Designing a minibinder against SecB

The surface this binder covers on preprotein translocase subunit SecB, from Staphylococcaceae, is built from a strand near the N-terminus, a helical stretch rich in nonpolar and aromatic side chains, and a loop toward the C-terminus. The 91-residue minibinder meets it mainly with its second helix and third strand.

Target sequence: MAGISFINYVVDAMYYKTNPHFDAENNKEIFINEEIFADIDIDNEKNVAIVTLKAELVETNEVPFSFEASIVGYFEFNLEESDGNSFKDFLETNAIAILFPYLRSIVSELTGKSNRFPSYNMPVRNIAHELSSKGNISIKEN

Starting binder: GKLEVLNKIKERFEEDPDYEVELDEEEEVLEVRITAPKEDAIKTGMDIALEAFSVANKYGKNLDTDPFEEPAEDSDDPNLVDVVVKIYVLN

Predicted structure:
Amino acid sequence: MAGISFINYVVDAMYYKTNPHFDAENNKEIFINEEIFADIDIDNEKNVAIVTLKAELVETNEVPFSFEASIVGYFEFNLEESDGNSFKDFLETNAIAILFPYLRSIVSELTGKSNRFPSYNMPVRNIAHELSSKGNISIKEN
Amino acid sequence: GKLEVLNKIKERFEEDPDYEVELDEEEEVLEVRITAPKEDAIKTGMDIALEAFSVANKYGKNLDTDPFEEPAEDSDDPNLVDVVVKIYVLN
Repeated sequence: MAGISFINYVVDAMYYKTNPHFDAENNKEIFINEEIFADIDIDNEKNVAIVTLKAELVETNEVPFSFEASIVGYFEFNLEESDGNSFKDFLETNAIAILFPYLRSIVSELTGKSNRFPSYNMPVRNIAHELSSKGNISIKEN
Repeated sequence: GKLEVLNKIKERFEEDPDYEVELDEEEEVLEVRITAPKEDAIKTGMDIALEAFSVANKYGKNLDTDPFEEPAEDSDDPNLVDVVVKIYVLN
């Protein structure tokens, strides 16, 4: 929507660890179910927002590795070009969807470095809808 | 449908001659490409996505965008890349 600008994103966390306790003989099929979270911080005085999109896989005996990857997107809202209410809706939907492919790329590269397990490609999906339905979007406004 | 939304996005980017835009009707994917400085590649890809979503929102459609970089085909400048965004319509 007009009146919204992307400023930049940064990667603020990348963590990967192979699981030394993973039992391949008792886990013939591996299902990786990463948790994904969005954290939205809106500054209504400056008309900017920070969207943090994080994926994590916690170490358990059923997974061959753990990881965390987090990106922080910076967005700006121009009141002169918008109806005011669209920025929050954009952040909860489009901003998450736009950041997700970058997070997918980071996770793929990160998990591909082990030389022990194949890289993990998080599935393409309607991630904003998924996070909303799971209650994994946190919003804070000033 | 999906192709109608992708054509509207294509038309929007075709307004600026710096973009190379290609719609694959069989695969239902729109490719948007532009040469940019390497340090601006992420912002450039995000700007493409923002504009694509702005168009799709008018039709109540969501998108999946797949951004990546390639060596710039028309330049020997190592500081330039081709920013490519593949765009798909979701339900």

At the start, the binder's helix 2 lies against target Phe6 and Tyr9 in the strand and Asn94, Ile98 and Tyr102 in the helical stretch. Its strand 3 reaches target Pro101, Tyr102 and the loop residue Val124. All structures and changes in binding described here are computational predictions, not experimental observations. Each trial alters the running best, initially the starting binder, and its substitutions are carried forward only if they improve on it.

1. Gly45Ala adds a methyl group in helix 2, where the glycine only grazes target Tyr102. The substitution is predicted to be tolerated, with no real change, so the running best keeps glycine. Alanine makes equally little contact with Tyr102, which suggests that a methyl group fits here but buries little extra surface.

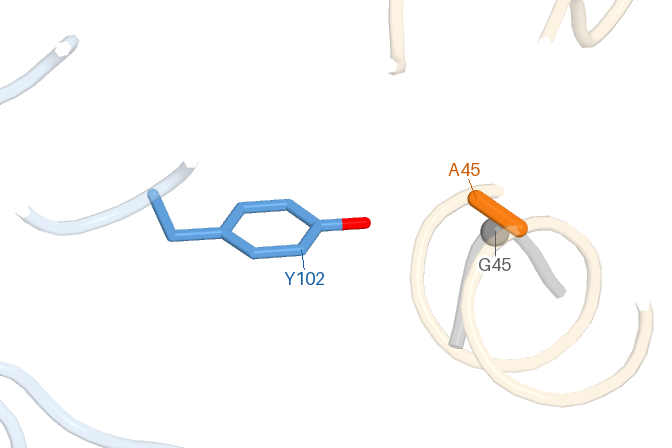
Gly45Ala beside target Tyr102, with the old residue in gray, the new one in orange and the target in blue. Throughout, dashed lines are the polar contacts of just the one model drawn; the discussion ignores those that don't recur across predictions.

2. Gly45Trp, Met46Trp and Leu90Tyr introduce aromatic rings together. Binder Gly45 is at the edge of target Tyr102, Met46 rests against target Phe6, Ile98 and Tyr102, and the loop residue Leu90 touches target Asn126. The combination is predicted to be severely damaging and is dropped. No reliable bound arrangement emerges. Adjacent tryptophans may crowd the helix off the target, but the individual effects cannot be separated.

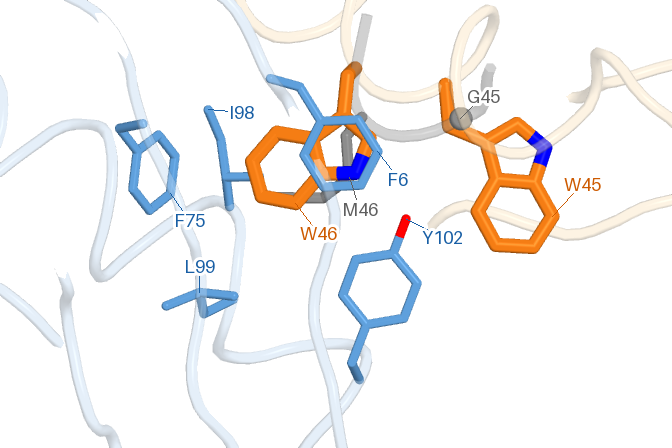
Met46Trp and Gly45Trp with target Phe6, Phe75, Ile98, Leu99 and Tyr102.

3. Phe53Met replaces a helix 2 ring that lies on target Asn94, Ala97 and Ile98. This is predicted to be advantageous, and the variant becomes the running best. Methionine touches the same residues, while binder Ala49 loses contact with target Ile98 and binder Asn62 loses its hydrogen bond to target Asn126. A flexible chain may fit the target helix better than a rigid ring, though the contacts alone do not explain the gain.

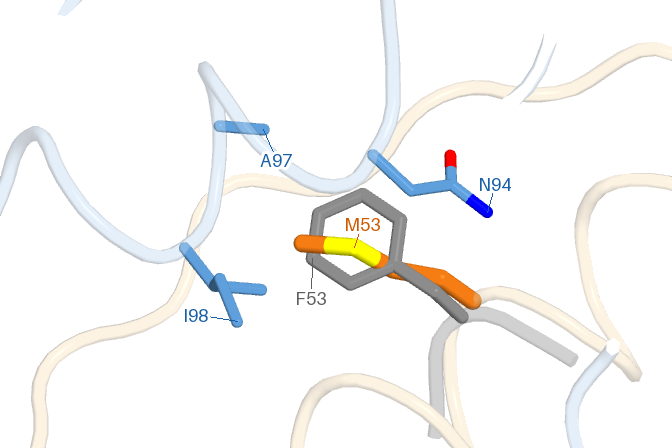
Phe53Met against target Asn94, Ala97 and Ile98.

4. Lys43Glu reverses the charge of a helix 2 residue that hydrogen-bonds to the backbone of target Phe6. The prediction is that this is damaging, so lysine stays. Glutamate merely brushes Phe6 and the bond is gone, probably because a carboxylate cannot donate a hydrogen bond to a backbone carbonyl as lysine can.

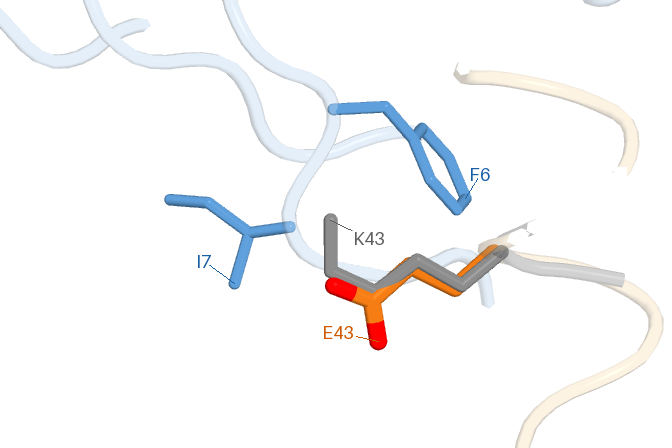
Lys43Glu near target Phe6 and Ile7.

5. Ile42Phe, Leu50Val and Asp64Asn come as a set. In helix 2, Ile42 touches target Tyr9 and Tyr102, and Leu50 touches target Ile4, Ser5, Phe6 and Ile98; in strand 3, Asp64 meets target Val124. Predicted to be highly damaging, the set is discarded. The binder can no longer be placed with confidence. Added bulk at 42, shorter reach at 50 and lost charge at 64 are all possible causes.

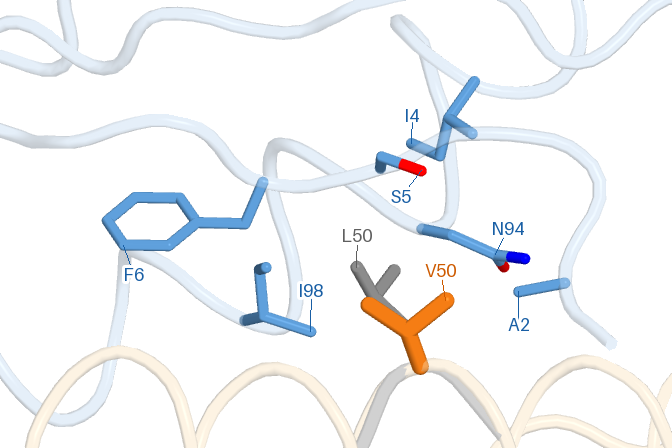
Leu50Val, laid onto the earlier design's pose, with target Ile4, Ser5, Phe6 and Ile98.

6. Ile42Met puts an unbranched side chain where isoleucine contacts target Tyr9 and Tyr102. It is predicted to be strongly damaging, and the running best stands. Methionine still reaches both tyrosines, so the contacts do not account for the loss. The position may be sensitive to shape as well as to nonpolar character.

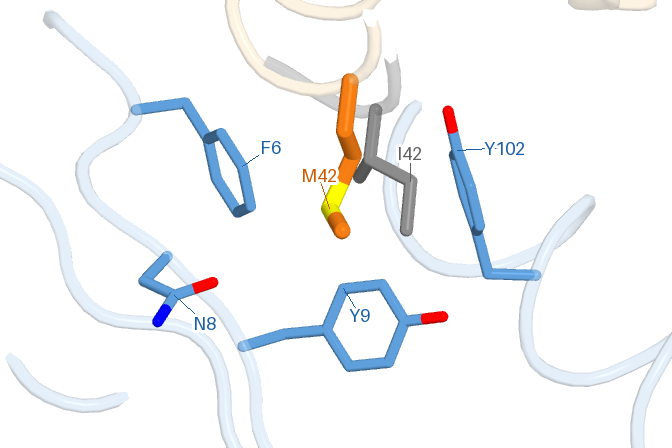
Ile42Met among target Phe6, Asn8, Tyr9 and Tyr102.

7. Met46Phe places a ring where methionine nestles among target Phe6, Tyr9, Ile98 and Tyr102. The change is predicted to be damaging and is not kept. Phenylalanine retains those partners and adds target Leu99, but binder Ile42 loses contact with target Tyr102. The ring plausibly makes room for itself at its neighbor's expense, so an added contact need not mean a better fit.

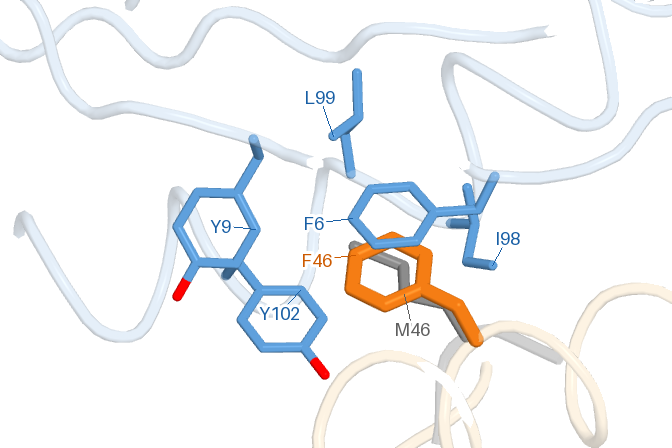
Met46Phe with target Phe6, Tyr9, Ile98, Leu99 and Tyr102.

8. Glu51Ser and Ser54Met in helix 2 accompany Pro67Tyr in strand 3. Binder Glu51 lies against target Met1 and hydrogen-bonds to the backbone of Met1 and Ala2. Binder Ser54 touches that same alanine, and Pro67 sits on target Pro101 and Tyr102. Together the substitutions are predicted to be very damaging, and none is retained. No dependable complex is obtained; lost hydrogen bonds and added bulk could both contribute.

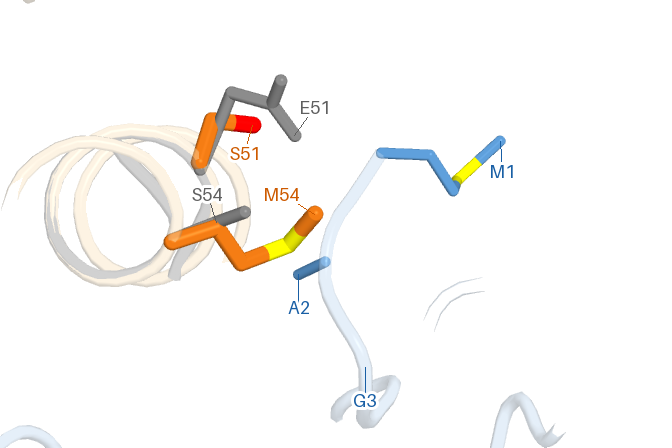
Ser54Met and Glu51Ser, overlaid on the earlier design's pose, near target Met1, Ala2 and Gly3.

9. Ile42Glu brings a charge to the binder position that meets target Tyr9 and Tyr102. Its predicted effect is severely damaging, so isoleucine remains. Glutamate touches both rings and even forms a hydrogen bond to Tyr9. That bond probably cannot repay the cost of stripping water from a carboxylate in aromatic surroundings.

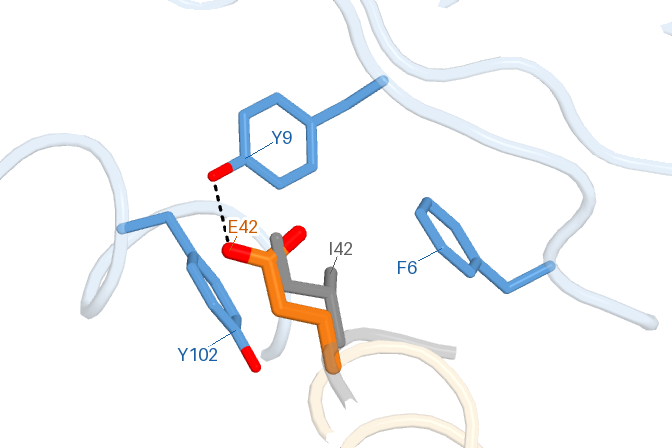
Ile42Glu beside target Phe6, Tyr9 and Tyr102.

10. Met46Trp, Met53Leu and Asp64Gln alter separate patches. Binder Met46 contacts target Phe6, Tyr9, Ile98 and Tyr102, binder Met53 covers target Asn94, Ala97 and Ile98, and binder Asp64 touches target Val124. The variant is set aside, as the substitutions are predicted to be highly damaging. Its placement on the target is uncertain. Crowding by tryptophan would agree with trials 2 and 7, but the other changes may share the blame.

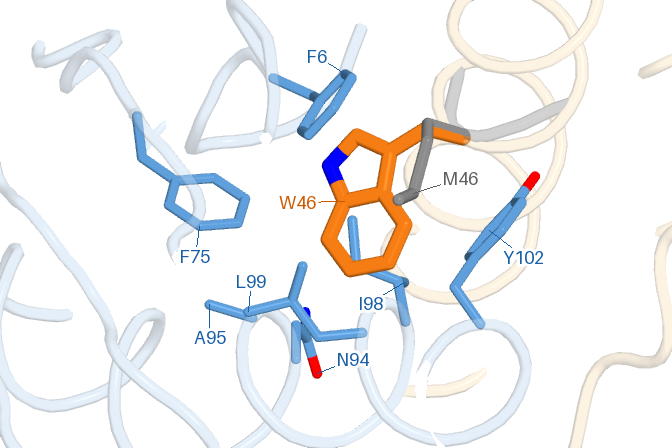
Met46Trp, laid onto the earlier design's pose, with target residues including Phe6, Ile98, Leu99 and Tyr102.

11. Pro67Tyr now appears alone, replacing the compact ring that rests on target Pro101 and Tyr102. It is predicted to be strongly damaging, and proline is kept. Again there is no trustworthy bound structure. Tyrosine may be too large, or the binder may need proline's constraint on the backbone. This substitution could by itself account for the result of trial 8.

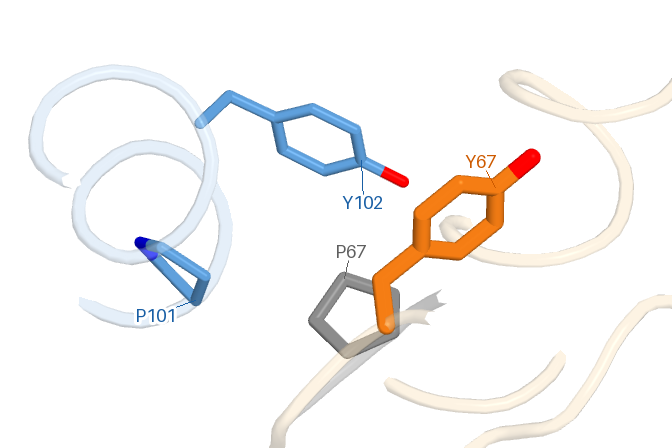
Pro67Tyr, overlaid on the earlier design's pose, at target Pro101 and Tyr102.

12. Lys43Tyr, Leu50Tyr and Glu51Asp all fall in helix 2. Lys43 hydrogen-bonds to the target backbone at Phe6, Glu51 does so at Met1 and Ala2, and binder Leu50 lies on target Ile4, Ser5, Phe6 and Ile98. The trio is predicted to be very damaging and goes no further. No clear binding mode is found, perhaps because several holds on the target's N-terminal segment are disturbed at once.

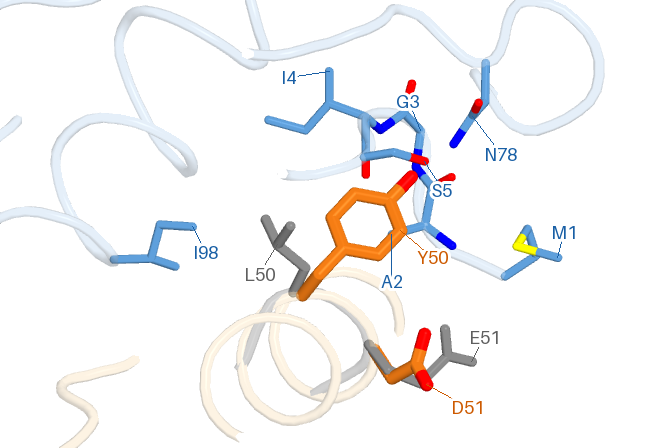
Leu50Tyr and Glu51Asp, laid onto the earlier design's pose, with target Met1 through Ser5, Asn78 and Ile98.

13. Leu50Lys puts a charged side chain where leucine bridges target Ile4, Ser5 and Phe6 in the strand and Ile98 in the helix. A severely damaging effect is predicted, leaving the running best unchanged. The binder shifts, and lysine touches target Met1 and hydrogen-bonds to the backbone of Ile4. Binder Glu51 loses its bond to target Met1, and binder Ser54 leaves target Ala2. The charge seems to turn away from the nonpolar patch that leucine fills.

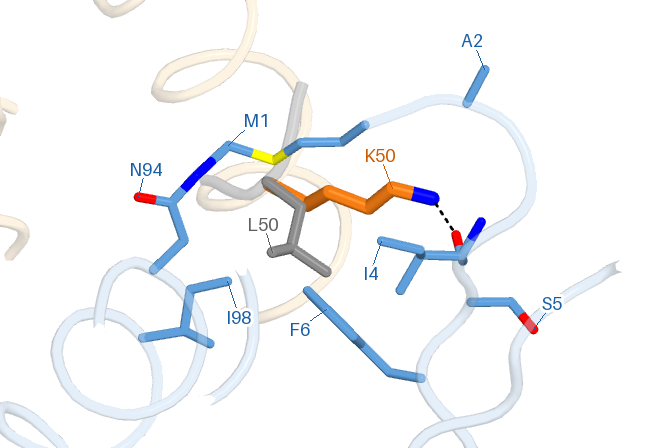
Leu50Lys with target Met1, Ile4, Ser5, Phe6 and Ile98.

14. Leu50Gly removes that same bridge between the target's strand and helix. This is predicted to be highly damaging, so leucine stays. Glycine has only glancing contact with target Ala2 and Ile98, and a new backbone hydrogen bond from binder Ile42 to target Tyr102 does not compensate. Read with trial 13, this points to a need for nonpolar bulk at 50, although glycine may also weaken the helix.

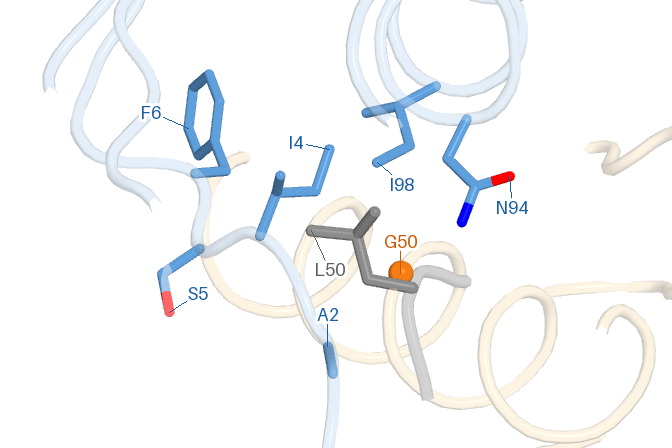
Leu50Gly with target Ala2, Ile4, Ser5, Phe6 and Ile98.

15. Ile42Leu, Met46Ser and Leu90Val are made together. Binder Ile42 and Met46 share target Tyr9 and Tyr102, with Met46 also on target Phe6 and Ile98, while binder Leu90 touches target Asn126. The combination is predicted to be strongly advantageous and becomes the running best. Leu42 keeps both tyrosines and adds target Phe6 and Asn8, Ser46 touches only Phe6, and Val90 reaches target Arg125 as well as Asn126. Binder Asp64, though unchanged, gains contact with target Phe100, a salt bridge to Arg104 and a hydrogen bond to the backbone of Arg125. Binder Leu50 and Ser54 lose target Phe6 and Ala2, respectively. Smaller side chains may let the binder settle closer along strand 3, but no single substitution can be credited.

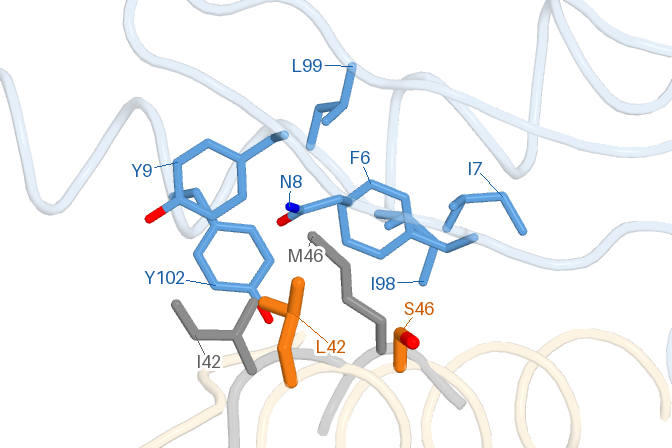
Ile42Leu and Met46Ser among target Phe6, Asn8, Tyr9, Ile98 and Tyr102.

16. Ser46Val exchanges a small polar residue, touching only target Phe6, for a small nonpolar one. It is predicted to be tolerated but brings no gain, so serine remains. Valine adds target Ile98 and Tyr102, while binder Leu42 loses target Asn8 and binder Leu50 loses target Ser5. These changes may roughly cancel, and the serine hydroxyl appears dispensable.

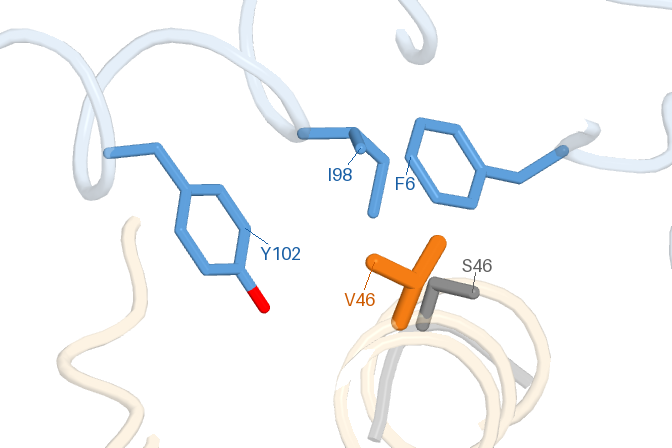
Ser46Val against target Phe6, Ile98 and Tyr102.

17. Thr65Ser removes a methyl group from a strand 3 residue whose backbone hydrogen-bonds to target Arg104. With predicted binding about the same, the substitution is tolerated but not adopted. Serine keeps the bond, as is reasonable for an interaction made by the main chain.

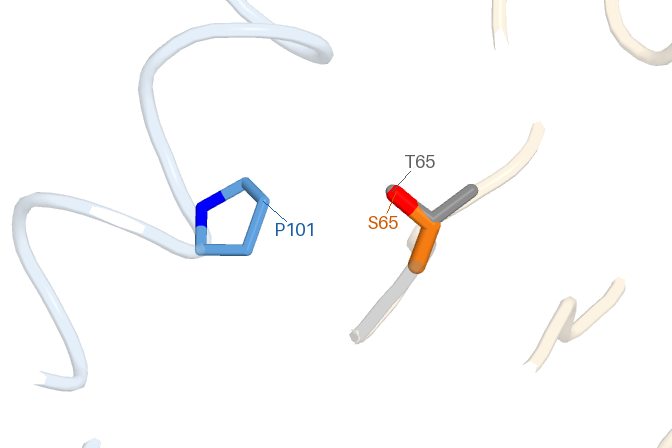
Thr65Ser near target Pro101.

The best design overall comes from trial 15. It carries Ile42Leu, Met46Ser, Phe53Met and Leu90Val, has a confidently modelled interface, and is predicted to bind far better than the starting binder.

Final binder: GKLEVLNKIKERFEEDPDYEVELDEEEEVLEVRITAPKEDALKTGSDIALEAMSVANKYGKNLDTDPFEEPAEDSDDPNLVDVVVKIYVVN

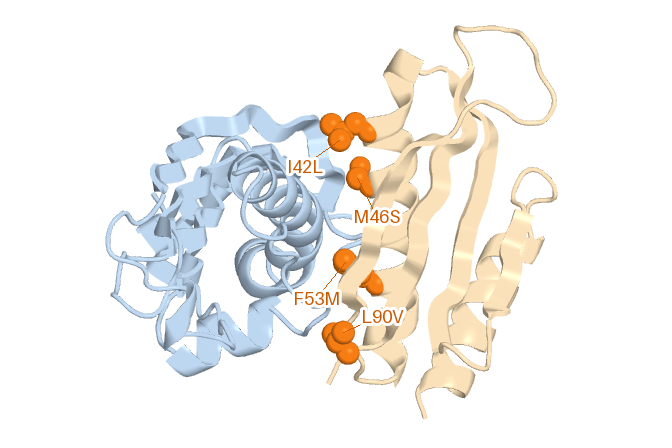
The final complex, with the target in pale blue, the binder in pale orange and the side chains that differ from the start as orange spheres.

Against this target, the predictions favor a helix that presents medium-sized nonpolar side chains: a branched one such as leucine at 42 among target Phe6, Tyr9 and Tyr102, leucine at 50 between target Ile4 and Ile98, and methionine at 53 on target Asn94, Ala97 and Ile98. Alongside Leu42 and Val90, binder position 46 can be small, with serine and valine serving about equally. Proline is favored at 67, against target Pro101 and Tyr102.

Polar contacts border this core. In the best model, binder Glu51 and Asn57 hydrogen-bond to the target's Met1 backbone and to Asn94, respectively, and binder Asp64 and Asp66 form salt bridges with target Arg104. Binder Tyr88 and Val90 cover the target loop from Val124 to Asn126. None of these binder positions is tested alone, so their side-chain needs are less certain. The predictions disfavor charge at 42 or 50, methionine at 42, glycine at 50, glutamate in place of Lys43, and aromatic bulk at 46 or 67.